A binder for this site on a bacterial nucleotidyltransferase had to cover a chemically mixed, largely helical surface. Small residues leave shallow patches, a leucine and a tyrosine offer nonpolar area, and between them lie hydroxyl, amide and carboxylate groups that are costly to take out of water without a new partner.

The target sequence was: MRWRQRLDNFSNALAQLGAACNQPGYTDLERSGLVQTFEFSFEPAWKTLQDLLFYEGYGAKTPRAAIRQGFESEYLDEEDCETLLDALEKRNLLSHAYRKELALEAETLIRTRYHPALARLHATLEAHRQA

The starting design, a minibinder of 91 residues, was: MSKKKKKEDKPIIKDLKNLQKEAKKIIKELKKNKDKNLEKYELILMGLKNLAKKMKKAIKELKLSEEAEKTLDELIKLIEEFEKEIKKKKQ

The two are predicted to dock like this:
Amino acid sequence: MRWRQRLDNFSNALAQLGAACNQPGYTDLERSGLVQTFEFSFEPAWKTLQDLLFYEGYGAKTPRAAIRQGFESEYLDEEDCETLLDALEKRNLLSHAYRKELALEAETLIRTRYHPALARLHATLEAHRQA
Amino acid sequence: MSKKKKKEDKPIIKDLKNLQKEAKKIIKELKKNKDKNLEKYELILMGLKNLAKKMKKAIKELKLSEEAEKTLDELIKLIEEFEKEIKKKKQ
Repeated sequence: MRWRQRLDNFSNALAQLGAACNQPGYTDLERSGLVQTFEFSFEPAWKTLQDLLFYEGYGAKTPRAAIRQGFESEYLDEEDCETLLDALEKRNLLSHAYRKELALEAETLIRTRYHPALARLHATLEAHRQA
Repeated sequence: MSKKKKKEDKPIIKDLKNLQKEAKKIIKELKKNKDKNLEKYELILMGLKNLAKKMKKAIKELKLSEEAEKTLDELIKLIEEFEKEIKKKKQ
């Protein structure tokens, strides 16, 4: 099934993001790598959710719709739904993270909010695959 | 010509030159590296690619100088060399 293949992609990307988040500090280049690793994790996360919801009979055609339906279908709690919607809104910040001040802000958001939300979503989706 | 556009050309060229210097240093370090764990270098490669992509977009949108474009092209060549060296170490 396509959502299970996407979950494997999400798992691989999330493992890279987790390793990057566990570093005690960052050079400017490592911080830029963290931002890129998050961006690579975020797309498979919402696409996995989108494909799963499609097989469950829900037509979520945008990343925003997929995240909101993920909350309604109990794959995300309210806080994580809000966090992932915030990540969509912050796309412009992430796209400008070549500037140091914006890169530092992105690092904080990724380490403290976005990565934990993705990790919880991944755990929920993996449990669903096993059920 | 807008004052903002002229003001951003020199800082971007300086940043690109600093990235070139760091990339050259890291490539030399990688060539000497006997360690099988390449995770740090892969993260750095992703960081360089991300910065080059975003700086290319900024140069185009702000219509910055030919010097900025040339300096970016030189960085891209270094990124390609770095990626090639990582692949050699994985074999």

All structures and outcomes described here were predicted by a model, and none was measured. Each trial altered the incumbent, the best design up to that point. At the start, the binder engaged the target mainly through residues 43 to 55 of its second helix, while E22 on its first helix rested against target L29.

The first trial combined I26V and I44E, and predicted affinity hardly moved. Position 26, in the first helix, only grazed target L29 with either side chain. In the second helix, E44 kept the isoleucine's contact with target L29 and added a hydrogen bond to target T27, but it also lay against target E30, whose like charge may have cancelled the gain. Neither replacement was kept.

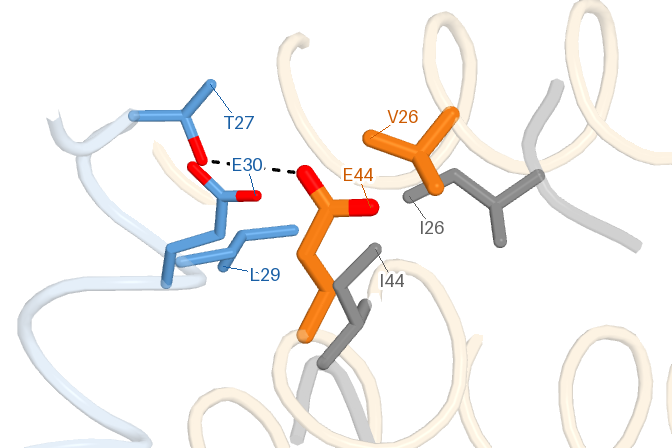
I44E and I26V are shown with target T27, L29 and E30, with old side chains in gray, new ones in orange and target residues in blue. Here and below, any dashes link polar atoms that lie close in one sampled model; the description keeps to bonds found in a majority of the models.

K54T, in the second helix, left predicted binding about the same and was set aside. The lysine had formed a salt bridge with target E39, hydrogen-bonded to the backbone of target L94 and lain along target S95 and Y98. Threonine retained only the Y98 contact, while binder L43 gained one with target Y26. Exposed polar bonds compete with water, which may be why their loss cost so little.

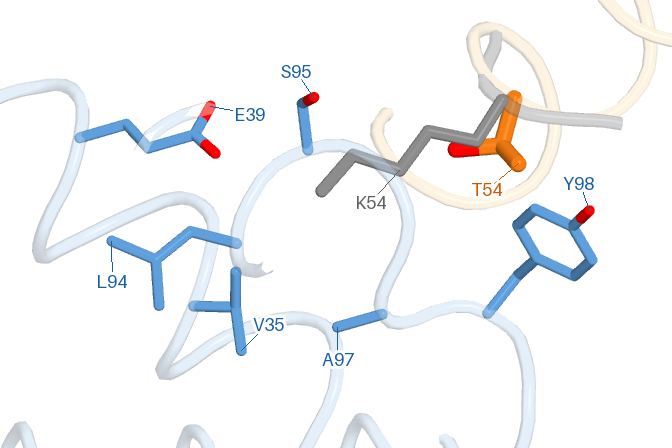
K54T is shown with target E39, L94, S95 and Y98.

L51Y was predicted to weaken binding and was not retained. The leucine, on the second helix, had sat against target S32 and Y98. The tyrosine variant could not be placed reliably on the target, so no new contacts were available to explain the loss.

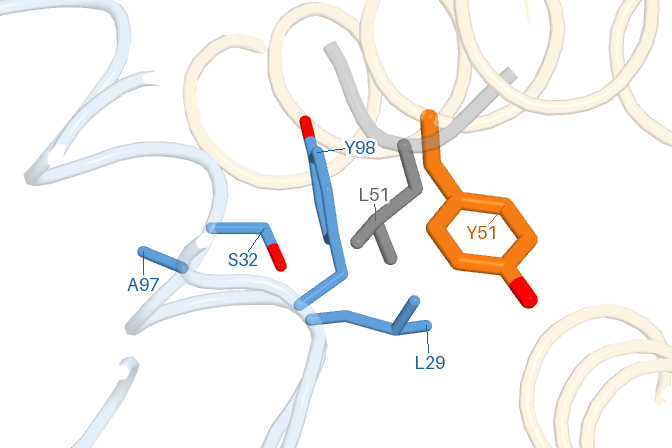
L51Y is shown with target L29, S32, A97 and Y98.

E39F and M46A, both in the second helix, were together expected to enhance affinity, and entered the incumbent. Binder E39 had lacked a steady partner, whereas phenylalanine covered target A19, A20 and Q23, a patch whose methyl groups suit a nonpolar ring. Alanine gave up the methionine's contacts with target Q36 and F40 and merely brushed target G33 and Q36, while binder L43 lost target A20. Neither replacement could be credited alone.

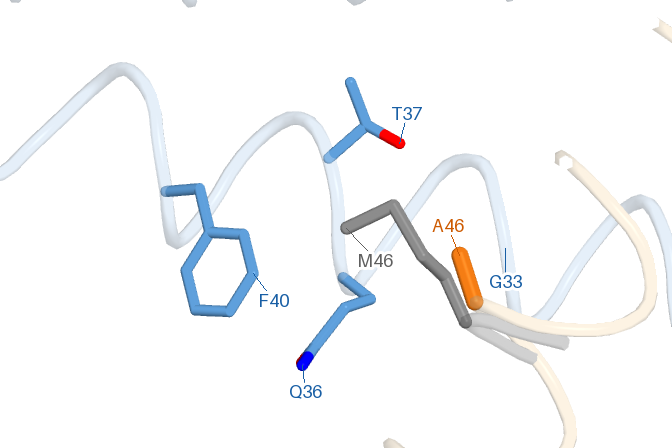
M46A is shown with target G33, Q36, T37 and F40.

With E22W and K54T, predicted affinity fell sharply, and the incumbent stood. Binder E22 had contacted target L29 and binder K54 had paired with target E39, but the variant had no dependable binding geometry. The earlier tolerance of K54T cast suspicion on the bulky tryptophan, although the lysine might have mattered more in this altered design.

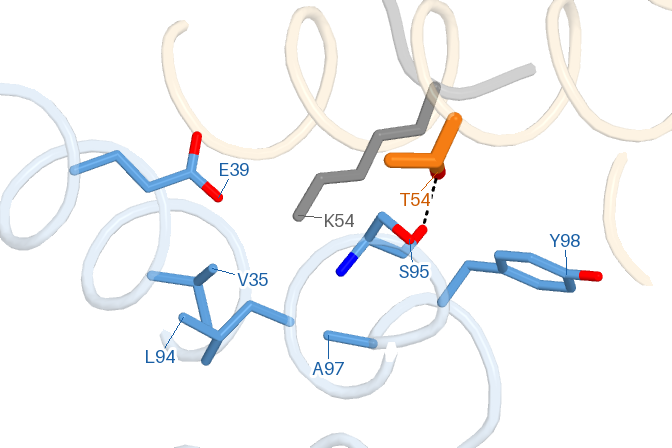
K54T is shown beside target V35, E39, L94 and Y98.

N50V was expected to hurt greatly and was discarded. At the centre of the interface, the asparagine had hydrogen-bonded to both the backbone and the side chain of target S32 while leaning on target Q36. A valine side chain can make neither bond, a plausible reason why the modelled complex became uncertain.

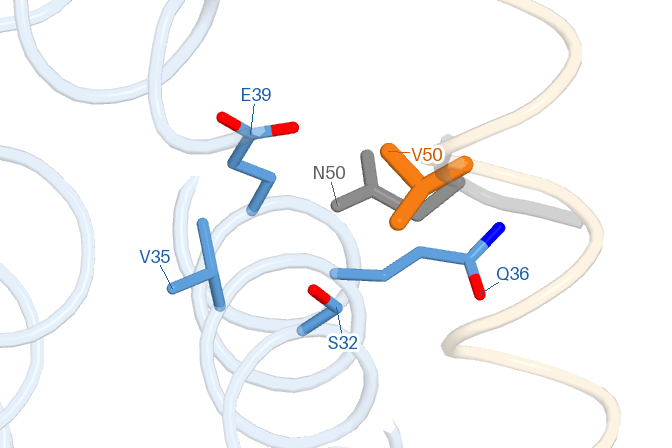
N50V is shown with target S32, V35, Q36 and E39.

The pair M55L and K56G, further along the second helix, was predicted to strengthen binding and was carried forward. Methionine had only skimmed target Y98, whereas leucine settled against it, as did binder K54. Binder F39 lost its contact with target Q23. Position 56 had no steady partner before or after, so better coverage of the tyrosine was the likelier cause, though the trial did not isolate it.

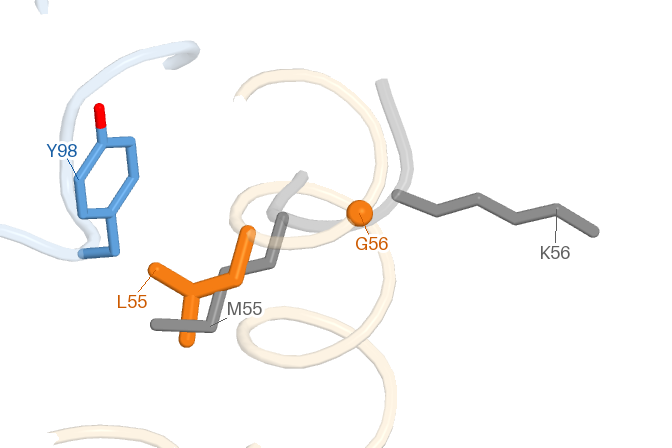
M55L and K56G are shown with target Y98.

L43W was expected to reduce affinity substantially and was rejected. Leucine had fitted against target Q23, E30 and G33, while tryptophan reached target A20, G33 and L34. Binder F39 shifted from target A20 to Q16, and binder N50 lost its bond to the target S32 side chain. The large ring seemed to fit only by disturbing its neighbours.

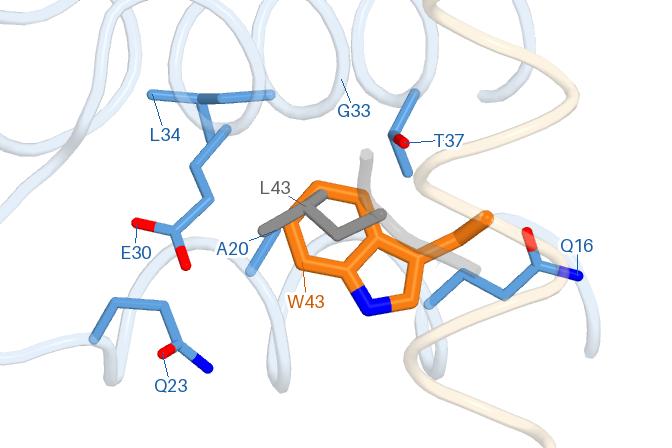
L43W is shown with target A20, Q23, E30, G33 and L34.

Combining L43F with L51Y was predicted to diminish binding severely, so both leucines stayed. Binder L43 had covered target Q23, E30 and G33, and binder L51 had met target S32 and Y98. With two aromatic rings in their place, no convincing arrangement emerged. Crowding was possible, but the blame could not be divided.

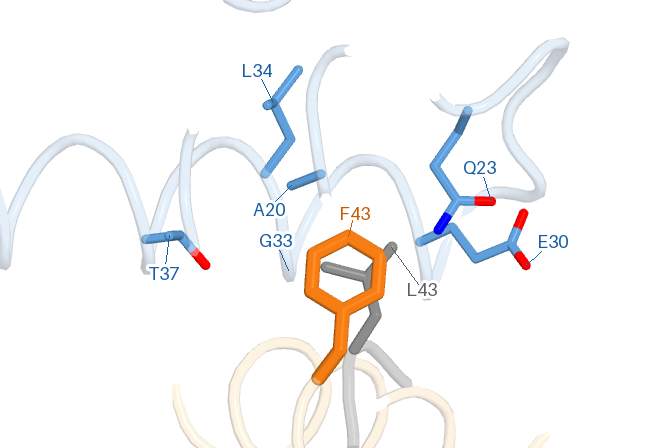
L43F is shown with target Q23, E30 and G33.

Predicted affinity rose with K49Q, which joined the incumbent. The lysine, on the second helix, had made no lasting contact. Glutamine touched target Q36 only lightly, but binder K53, one turn away, gained a hydrogen bond to that residue. The benefit may have been indirect, with the removal of a nearby positive charge letting K53 settle.

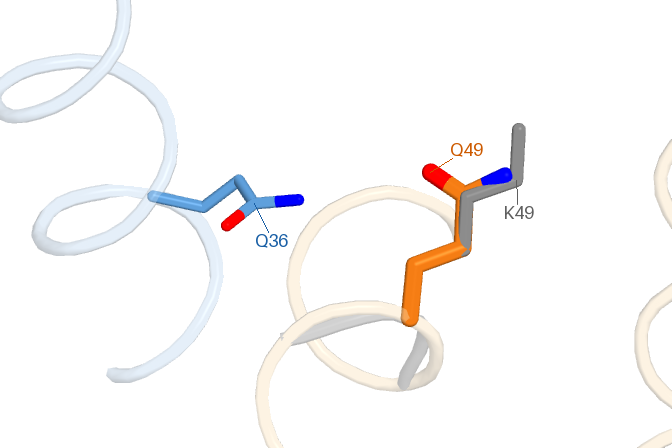
K49Q is shown with target Q36.

N18K made no appreciable difference to predicted binding and was not adopted. Neither side chain at this first-helix position engaged the target steadily, which was consistent with the outcome.

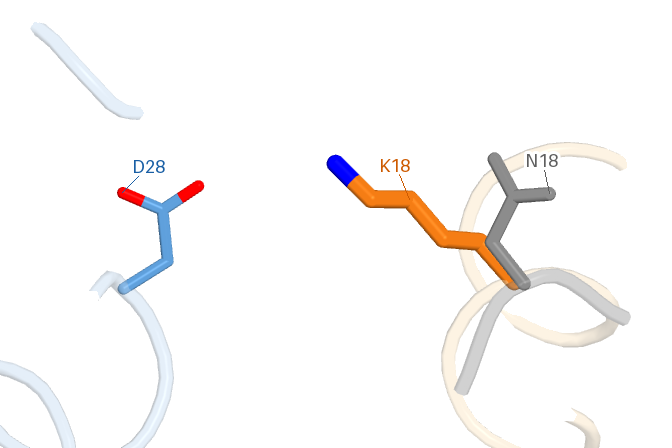
N18K is shown with target D28.

Together, E42D and A46I were expected to hurt considerably, and the incumbent was unchanged. Shortening binder E42 removed a glancing contact with target Q16. Isoleucine met target G33 as well as the Q36 that alanine had contacted, and binder I44 gained target E30. However, hydrogen bonds were lost from binder N50 to the target S32 backbone and from binder K53 to target Q36. The branched side chain may have wedged the helices apart, though it was not tested alone.

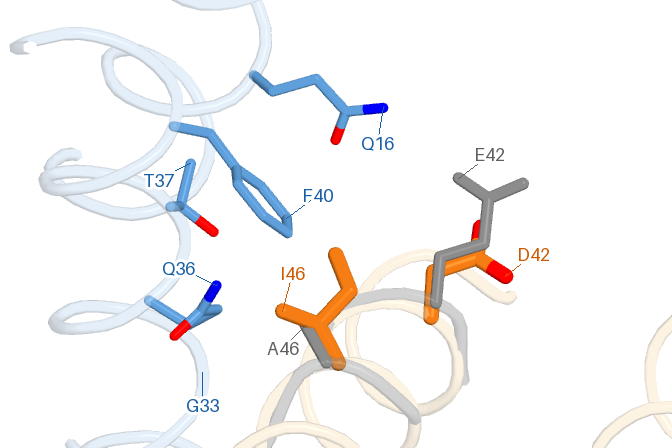
A46I and E42D are shown with target Q16, G33 and Q36.

L51Y, tried again on the current incumbent, was predicted to boost binding and was kept. Tyrosine preserved the leucine's contacts with target S32 and Y98 and extended to target L29. The same replacement had been unfavourable in the starting design, so the intervening changes at binder positions 39, 46, 49, 55 and 56 had perhaps seated the helix in a way that admitted the ring. Which of them mattered was not established.

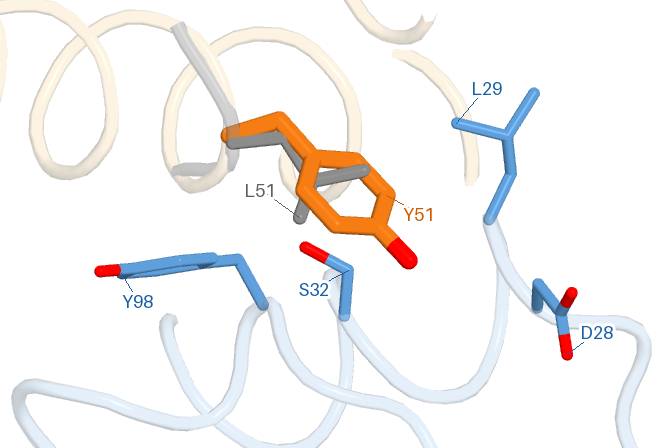
L51Y is shown with target D28, L29, S32 and Y98.

D15L was expected to help and became part of the incumbent. The aspartate, on the first helix, had had no stable contact, whereas leucine reached target Y98. Exchanging a carboxylate for a hydrocarbon probably extended the nonpolar enclosure that the second helix had begun around this ring.

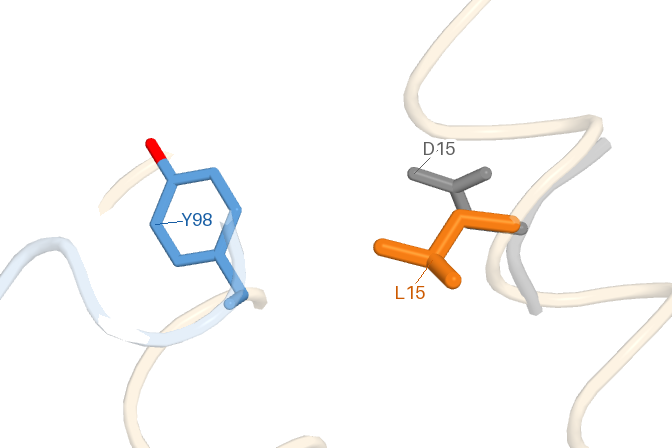
D15L is shown with target Y98.

With L43S, predicted affinity fell steeply, and leucine was retained. It had lain over target E30 and G33, and without it the binder's placement became doubtful. Glycine leaves a hollow on a helix surface, which serine was presumably too small and polar to fill.

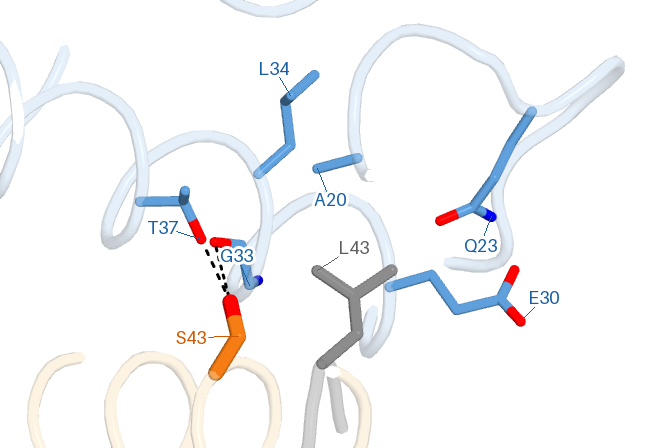
L43S is shown with target E30, G33 and L34.

F39Y was expected neither to help nor to hurt, so phenylalanine remained. It had covered target A19 and A20. Tyrosine still rested on target A19 and formed hydrogen bonds to the backbones of both alanines and to target Q23. These bonds may only have repaid the cost of removing the hydroxyl from water.

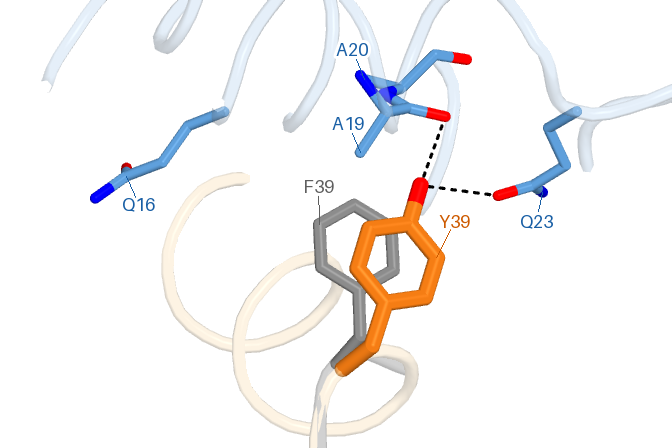
F39Y is shown with target A19, A20 and Q23.

L55G was predicted to weaken binding markedly and was dropped. Glycine lost the leucine's contact with target Y98, binder L15 and A58 also left that ring, and binder Q49 lost a hydrogen bond it had by then formed with target Q36. The leucine appeared to support a whole cluster, and glycine may also have loosened the helix.

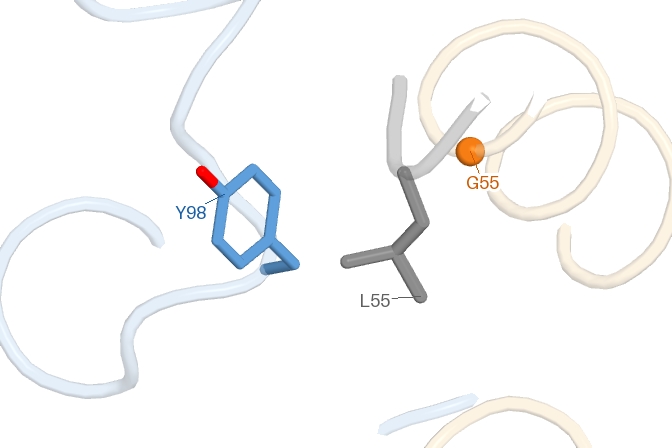
L55G is shown with target Y98.

L43R with Y51V was expected to reduce affinity greatly, and neither was accepted. Binder L43 had contacted target E30 and G33, and binder Y51 had spanned target L29, S32 and Y98. The variant yielded no trustworthy complex. A charge over the glycine hollow, the loss of the ring's reach, or both could have been responsible.

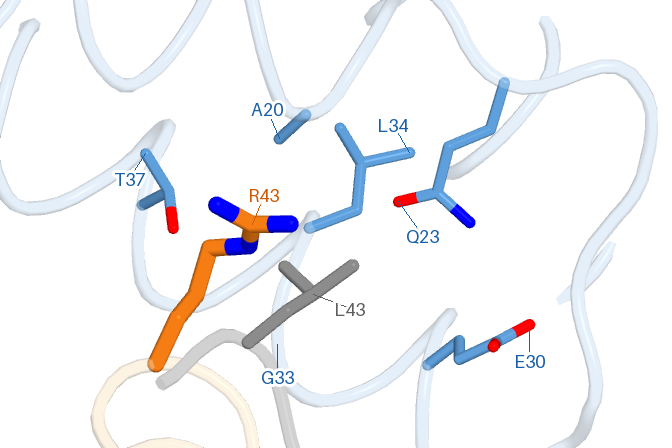
L43R is shown with target Q23, E30, G33 and L34.

The best design overall carried D15L, E39F, M46A, K49Q, L51Y, M55L and K56G. It had a confidently modelled interface and was predicted to bind far more strongly than the starting design.

Its sequence was: MSKKKKKEDKPIIKLLKNLQKEAKKIIKELKKNKDKNLFKYELILAGLQNYAKKLGKAIKELKLSEEAEKTLDELIKLIEEFEKEIKKKKQ

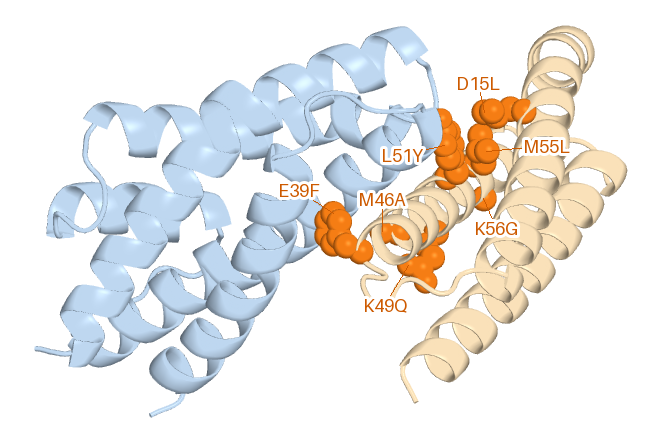
The whole final complex is shown with the target in pale blue, the binder in pale orange and the side chains that differ from the start as orange spheres.

Taken together, the predictions favoured a close-fitting polar centre with nonpolar contacts on either side. At the centre, binder N50 and the backbone of G47 bonded to target S32, while binder Q49 and K53 bonded to target Q36. Alanine at binder position 46 accompanied this fit, though it was only examined in paired replacements. On one side, the preference was for leucine at binder position 43 over target G33, with an aromatic ring at position 39 beside target A19 and A20. On the other, it was for leucines at binder positions 15 and 55 around target Y98, joined by tyrosine at position 51 once the rest of the design had changed.

The predictions argued against removing the amide at binder position 50, stripping the side chain from position 55, or making position 43 much larger or more polar. Polar bonds toward the edges counted for less, since adding them at binder positions 39 and 44, or removing those of K54 from the starting design, left expected affinity about where it had been.